# Minibinder variants against a Micromonospora PqqD family chaperone

The target was a PqqD family peptide modification chaperone from Micromonospora, possibly a single domain of it.

Target sequence: MTTLNDDTILIRGLDVTARRGEAAVEFTESAKDGILLETLMGRYVLDSDAVVPWLLVDGRRTVGQVLDGVAEQSGRPLEEVRQPTYELFRQLQEFGLLTEATPADIAVLTRP

Starting binder sequence: SKYDEKEAVEKIMEIVEPDTDEEELGIILYATLKEAETLEEALALFREKYELYRGRNEERKAAAAQ

The predicted pose of the binder on its target:
């Protein structure tokens, strides 16, 4: 089992559907400012604070690069966003919404 | 639906290889069509998901051939 750290590359599950705005609210109003994630196992609502981390975690960025992006877009110090973002990612991994990118995944995503 | 899903499926099936597992195809296709808001988005999203799926299969085959 690989420990989650700044060098980890995470990728969204292939079976995950992500909906925002009007499409998400059609299923639940609590997704108004966030993201509704759906899989065969269930539905999950990410609140507004999770939007940027989710959008940045695309199999092309390390967790460290995601943290830098979250800090930049929020205007908050890196140290303020680090722990909440790690907790978010651990939960998303537990639910199967994120997984570690394999060498094959990285090869596909970095092809010219 | 915000785009013509029938047309999207027709175009998607042009890039699907014959040896693709039907269950995995259905999962990837369902997720793609429900997330995408335009035809162009559906095609791009499916292609990326499908290429990831194919790459993982090739990695599994390579590992098994050891």
């Amino acid at each position: 089992m690989t420990t989650l750290n700044d060098d980890t590359i995470l990728i969204r599950g292939l079976d995950v559907t992500a909906r925002r705005g009007e499409a998400a609210v059609e299923f639940t109003e609590s997704a108004k400012d966030g993201i509704l994630l759906e899989t065969l196992m269930g539905r999950y609502v990410l609140d507004s604070d999770a939007v940027v981390p989710w959008l940045l975690v695309d199999g092309r960025r390390t967790v460290g690069q995601v943290l830098d992006g979250v800090a930049e877009q929020s205007g908050r110090p890196l140290e303020e966003v680090r722990q909440p973002t790690y907790e978010l990612f651990r939960q998303l991994q537990e639910f199967g919404l994120l997984t570690e990118a394999t060498p094959a995944d990285i090869a596909v995503l970095t092809r010219p | 639906s915000k785009y013509d899903e029938k047309e999207a499926v027709e175009k998607i099936m042009e890039i699907v290889e014959p040896d693709t597992d039907e269950e995995e195809l259905g999962i990837i296709l369902y997720a793609t069509l429900k997330e995408a808001e335009t035809l162009e988005e559906a095609l791009a999203l499916f292609r990326e998901k499908y290429e990831l799926y194919r790459g993982r299969n090739e990695e599994r085959k390579a590992a098994a051939a050891q």

All structures and changes in binding reported here were predicted by computation, and none was measured.

## Helices 2 and 3 at the target's L14 loop

With K49A, the target was predicted to be held far more weakly. In the parent sequence, K49 on binder helix 3 packed against target L14 and hydrogen-bonded to its backbone. Alanine has neither the reach nor the donor group for this, which may explain why no reliable complex was modelled.

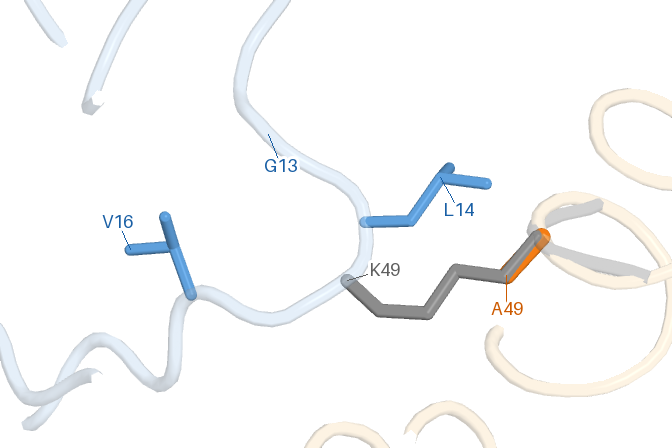
K49A overlaid on the parent's pose near target G13, L14 and V16, with the old side chain gray, the new one orange and target residues blue. In every panel, a dashed line is a polar contact in that particular model; only those that persist from model to model count as bonds in the text.

Predicted binding by the A31I+E51Q candidate trailed far behind that of the parent sequence. Binder A31, on helix 2, had rested against target D15, while E51, on helix 3, only grazed target V108. The candidate found no dependable pose. Isoleucine may have crowded the target loop, but the swaps were not tested separately.

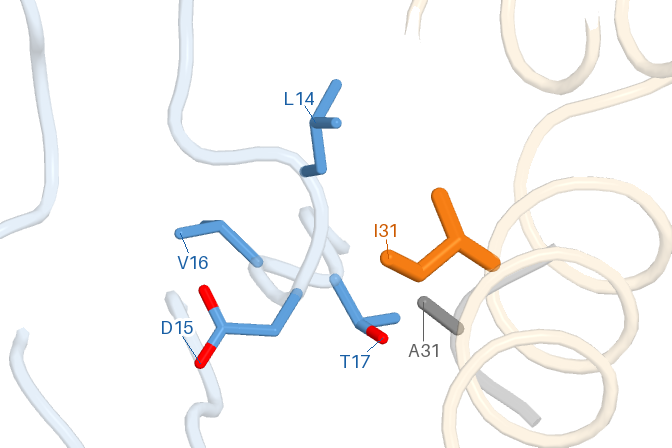
A31I beside target L14, D15, V16 and T17.

K34T+K49V had a strongly unfavorable effect on predicted binding, and the binder's placement became uncertain. Binder K34, on helix 2, had packed against target T17. Valine at 49, like alanine, could not supply the side-chain hydrogen bond to target L14, a plausible cause, although K34T may have contributed.

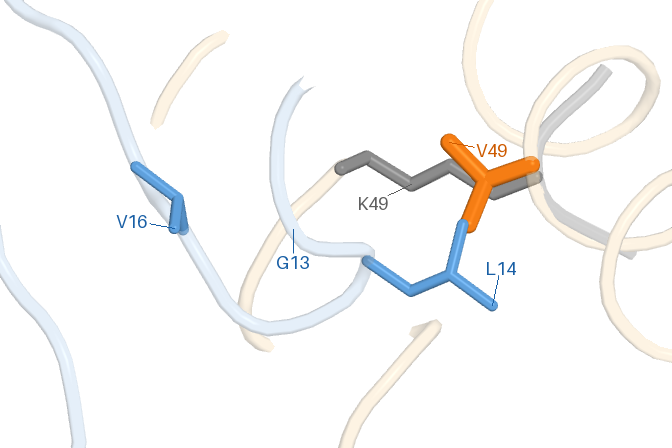
K49V overlaid on the parent's pose near target G13, L14 and V16.

## Helix 3 at the target's C-terminal helix

Adopting E51P+E59D was expected to loosen the hold on the target greatly. The swaps altered binder residues that brushed target V108 and packed against target A104, respectively, and no convincing complex remained. Proline tends to disrupt a helix and aspartate has less reach than glutamate, so either could have been responsible.

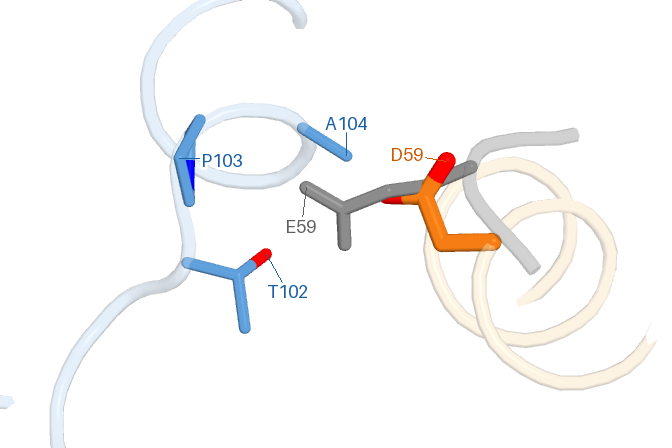
E59D overlaid on the parent's pose near target T102, P103 and A104.

The E51A candidate surpassed the parent sequence in predicted binding and became the new parent. Alanine skimmed target V108 just as glutamate had, so the contacts did not explain the gain. Its strong helix preference, or the removal of a charge beside a nonpolar residue, may have helped.

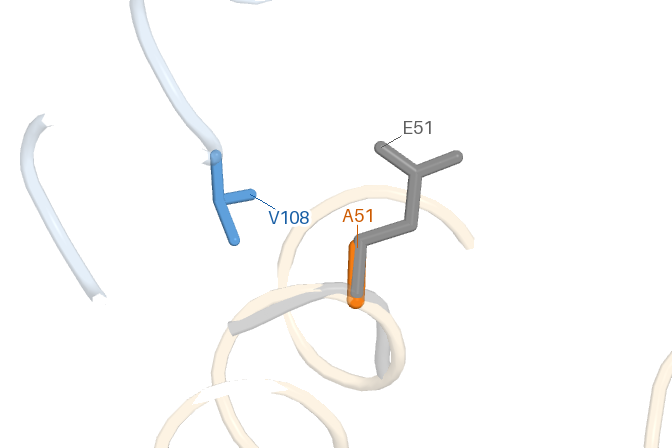
E51A beside target V108.

The computed effect of E48L+L52I on binding was unfavorable. Binder E48 had formed a salt bridge with target R60 and packed against L109, whereas leucine lost the bridge and hardly reached L109. Binder L52 had nestled among target I11, L14, D105, V108 and L109, but isoleucine retained only L14.

Elsewhere, binder I28 gained packing on target L14, R56 lost it, and K49 added a hydrogen bond to the target V16 backbone. These additions apparently did not offset the losses, and the parent sequence was kept.

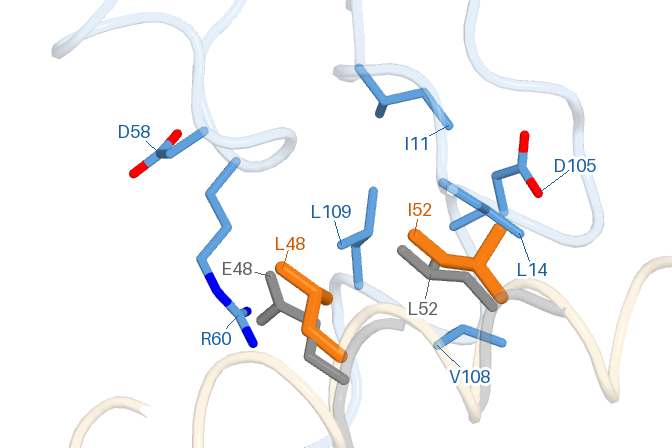
L52I and E48L among target I11, L14, D58, R60, D105, V108 and L109.

## Helix 2 at the target's T17–R19 strand

With I27K+E35F, a much weaker hold on the target was predicted. Binder I27 had packed against target D15 and L40, but lysine made no lasting contact. Binder E35 had packed against target A18 and hydrogen-bonded to its backbone; phenylalanine lost that bond and lay against target A18, R19, R20, I35 and L55.

The binder appeared to have shifted. Its E37 and E41 now engaged target R20, and its E48 paired with target R12 instead of R60. Binder A31 left target D15, and K49 lost its bond to the target L14 backbone. The new aromatic packing thus came with the loss of much of the original interface.

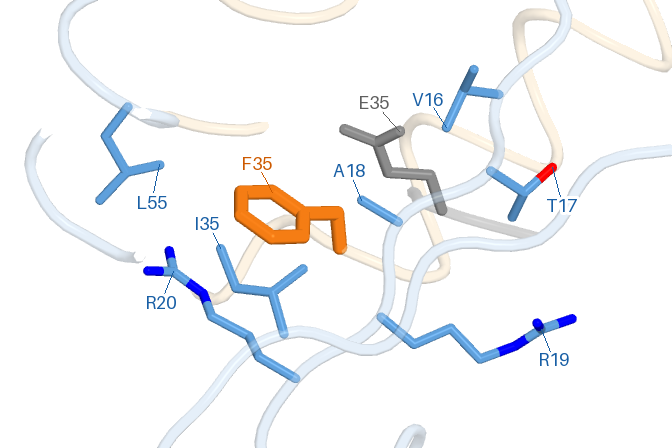
E35F among target V16, T17, A18, R19, R20, I35 and L55.

## Positions 52 and 56 near the target's I11 and D105

Modelled binding by L52V+R56N fell far short of that of the parent sequence, with no trustworthy pose. Valine offered less bulk than L52 for the largely nonpolar patch around target I11, L14 and L109. Asparagine lacked the length and charge with which binder R56 had packed against target L14 and formed a salt bridge with D105. Either loss could have mattered.

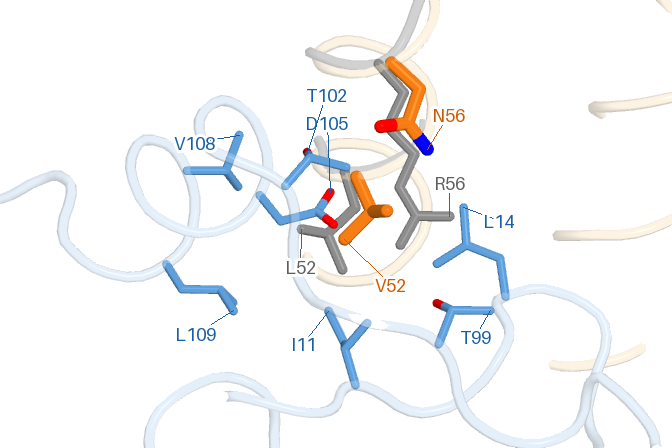
L52V and R56N overlaid on the parent's pose near target I11, L14, T99, T102, D105, V108 and L109.

R56W alone proved highly unfavorable for predicted binding, and the complex could not be modelled reliably. Tryptophan offers ample packing surface but cannot form a salt bridge with target D105. This suggested that bulk was no substitute for arginine's charge and flexibility.

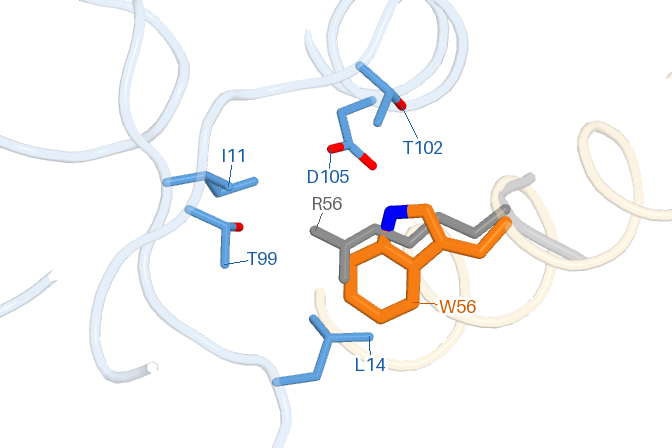
R56W overlaid on the parent's pose near target I11, L14, T99, T102 and D105.

## Polar contacts along the target's L14–R19 segment

The E35M+K49E candidate was expected to hold the target far less tightly, and it settled into no clear pose. Methionine lacked the carboxylate with which binder E35 had bonded to the target A18 backbone. Glutamate at 49 replaced the donor facing the target L14 backbone with an acceptor. Both backbone bonds were probably forfeited together.

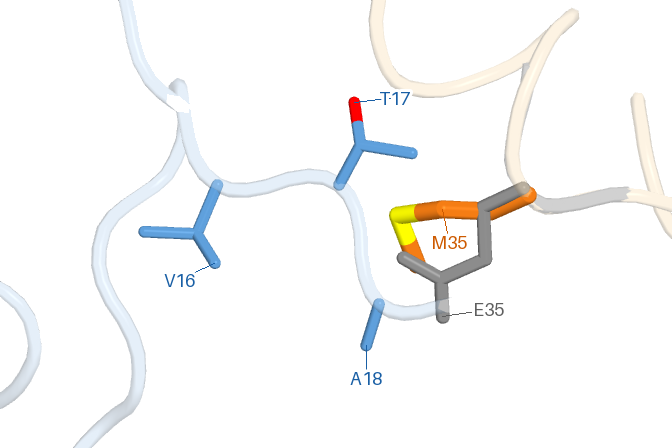
E35M overlaid on the parent's pose near target V16, T17 and A18.

In predicted binding, K34M+E35F also lagged far behind the parent sequence. Methionine removed the positive charge that binder K34 had placed near target R19, which might have eased repulsion. However, phenylalanine again lacked a group to bond with the target A18 backbone, and no credible complex emerged.

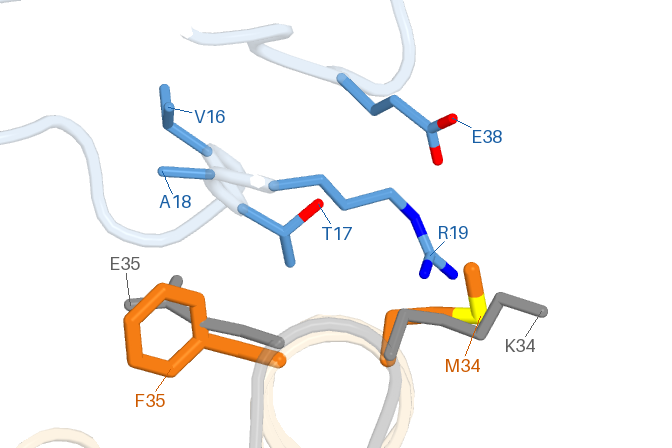
E35F and K34M near target V16, T17, A18, R19 and E38.

## The length of helix 3 and its neighbors on helix 2

L39E+L52I had a favorable effect on predicted binding, and both swaps were carried forward. Binder position 39 had no stable target contact as either residue. I52 kept the packing on target I11, L14 and L109 while giving up D105 and V108. Binder I28 gained target L14, E35 gained T17 and K49 added a bond to the V16 backbone, while R56 left L14.

Because L52I was shared with the earlier E48L candidate, that earlier decline may have reflected the loss of the salt bridge to target R60. The present gain could not be assigned to either swap alone.

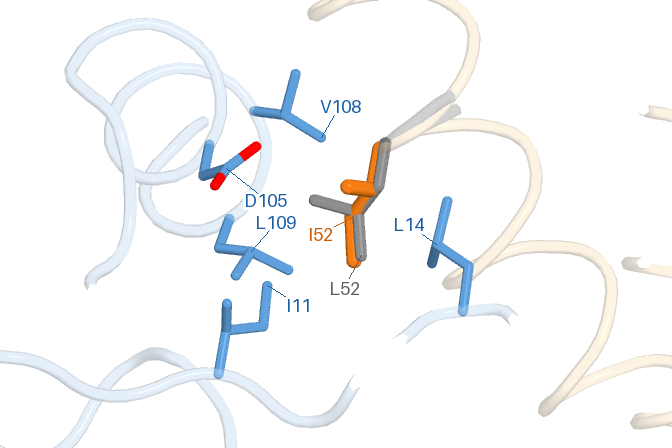
L52I among target I11, L14, D105, V108 and L109.

With K49R+R56L, the predicted hold on the target weakened sharply and the pose became unreliable. Binder K49 had been bonding to the backbone of target L14 and V16, a role arginine could in principle fill. Leucine could not maintain the R56 salt bridge with target D105, making it the likelier cause.

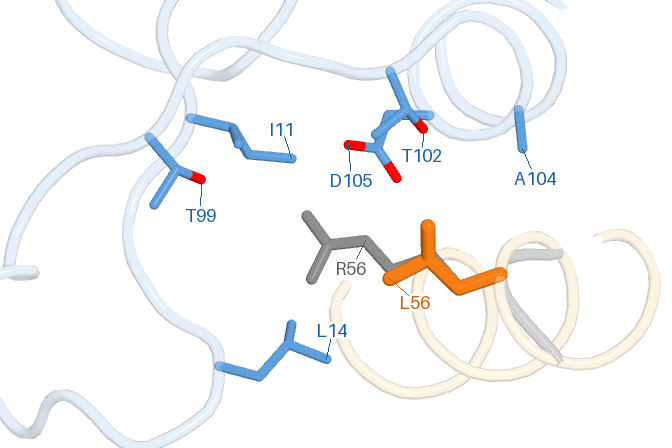
R56L overlaid on the parent's pose near target I11, L14, T99, T102, A104 and D105.

Computed binding by E35I+R56S was far below that of the parent sequence, and no well-defined complex formed. Binder E35 had packed against target T17 and A18 and bonded to the A18 backbone, while R56 had paired with target D105. Neither replacement could reproduce those polar interactions, although their separate costs remained unknown.

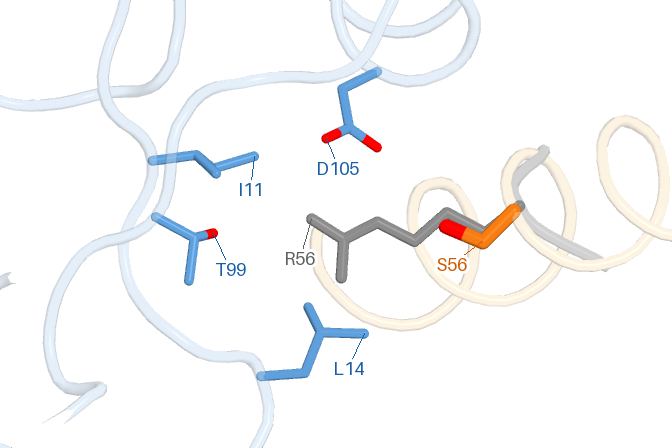
R56S overlaid on the parent's pose near target I11, L14, T99 and D105.

A31T was unfavorable for predicted binding. Threonine retained alanine's contact with target D15, added packing on V16 and hydrogen-bonded to the L14 backbone, but binder I28 lost its contact with target L14. The larger, branched side chain may have disturbed a close fit, so added contacts did not amount to improvement.

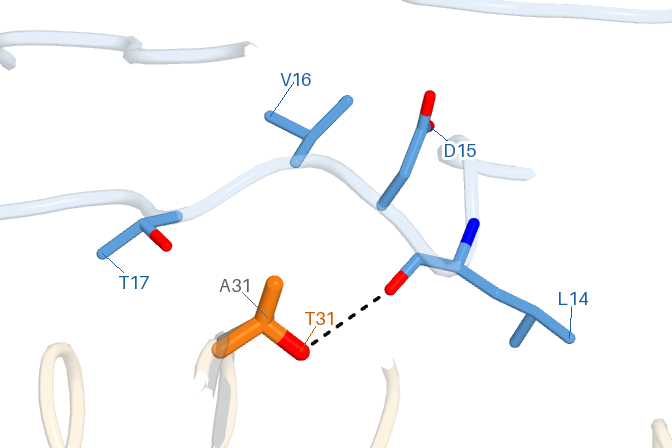
A31T beside target L14, D15, V16 and T17.

Adopting R54Q was predicted to weaken the hold on the target. Neither arginine nor glutamine at this helix 3 position touched the target consistently, so the contacts offered no explanation.

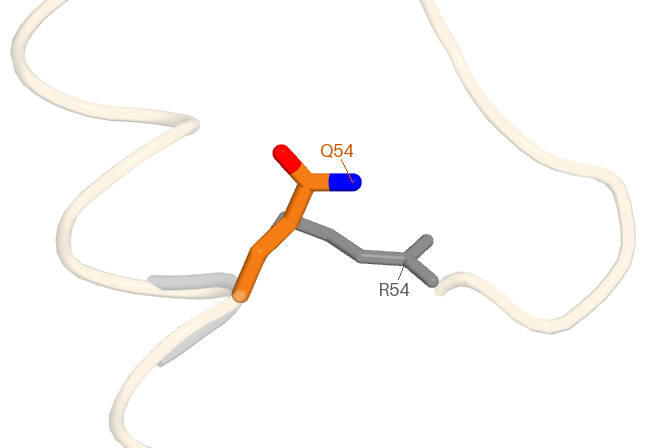
R54Q, with no target residue close enough to be drawn.

Predicted binding by K49R+Y53M resembled that of the parent sequence, which was retained. Arginine preserved the packing on target L14 and the bonds to the L14 and V16 backbone, while binder position 53 only grazed L14 before and after. A long, positively charged donor therefore seemed sufficient at 49, further implicating R56L in the earlier K49R+R56L result.

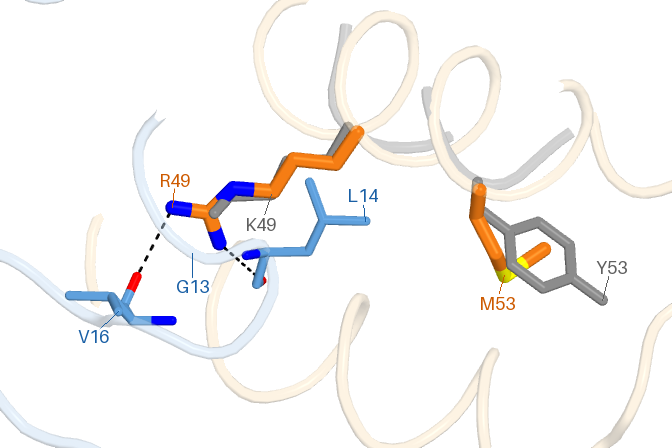
K49R and Y53M near target G13, L14 and V16.

## The target's R19 and positions outside the interface

The computed effect of K6E+K34E on binding was favorable, and this candidate became the parent sequence. Binder position 6, on helix 1, made no persistent target contact either way. At binder position 34, packing on target T17 gave way to a salt bridge with target R19. Replacing a like charge with an opposite one plausibly explained the gain, although a contribution from K6E was not excluded.

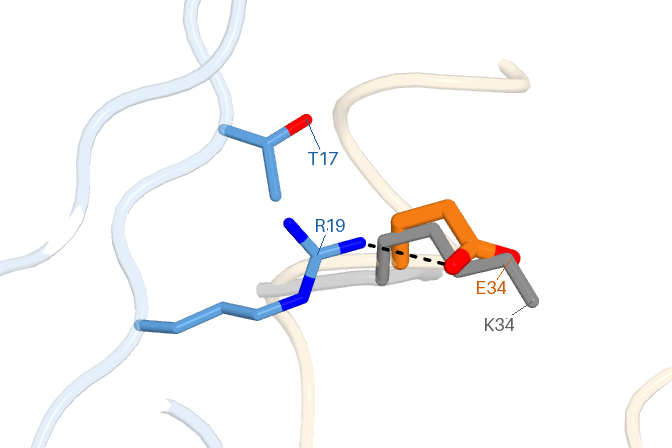
K34E beside target T17 and R19.

With L43I, the target was expected to be held about equally tightly, and the swap was not adopted. This helix 3 position had no sustained target contact with either residue, consistent with little effect from so conservative a change.

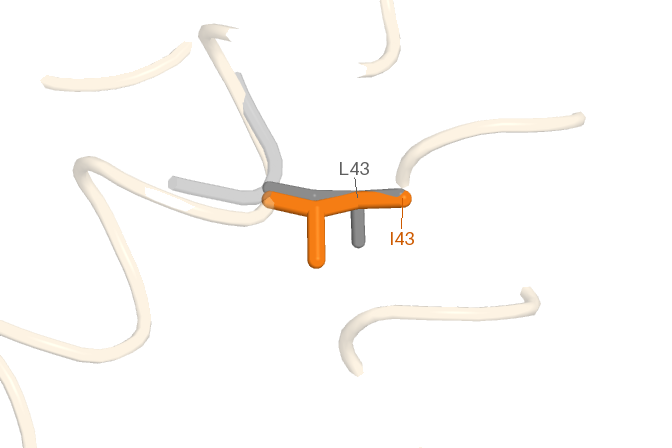
L43I, with no target residue near enough to be drawn.

## The resulting interface

The best design carried K6E+K34E+L39E+E51A+L52I. Its predicted binding was far better than that of the starting binder, and its interface was modelled with confidence.

Final binder sequence: SKYDEEEAVEKIMEIVEPDTDEEELGIILYATLEEAETEEEALALFREKYAIYRGRNEERKAAAAQ

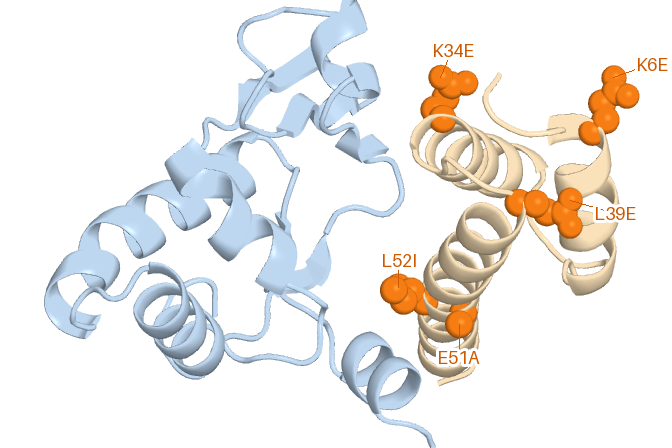
The final complex, with the target pale blue, the binder pale orange and side chains that differ from the start shown as orange spheres.

The predictions favored a nonpolar center surrounded by specific polar contacts. Binder I28 and I52 packed against target L14, with I52 also reaching I11 and L109, while binder I27 and a small A31 lay against target D15. Position 49 suited a long, positive donor, lysine or arginine, for the target L14 and V16 backbone. Glutamate was preferred at binder position 35 for the target A18 backbone. Binder E34, E48 and R56 complemented the charges of target R19, R60 and D105, respectively. At the edge, alanine was preferred to glutamate at binder position 51, and E59 rested on target A104.

The predictions argued against larger residues at 31, short or acidic residues at 49, nonpolar replacements at 35 or 48, and any tested replacement of R56, although several of these were seen only in paired swaps. Positions without target contacts were not always free to change, as R54Q showed. Overall, the models favored preserving the backbone hydrogen bonds and charge pairs over adding nonpolar bulk.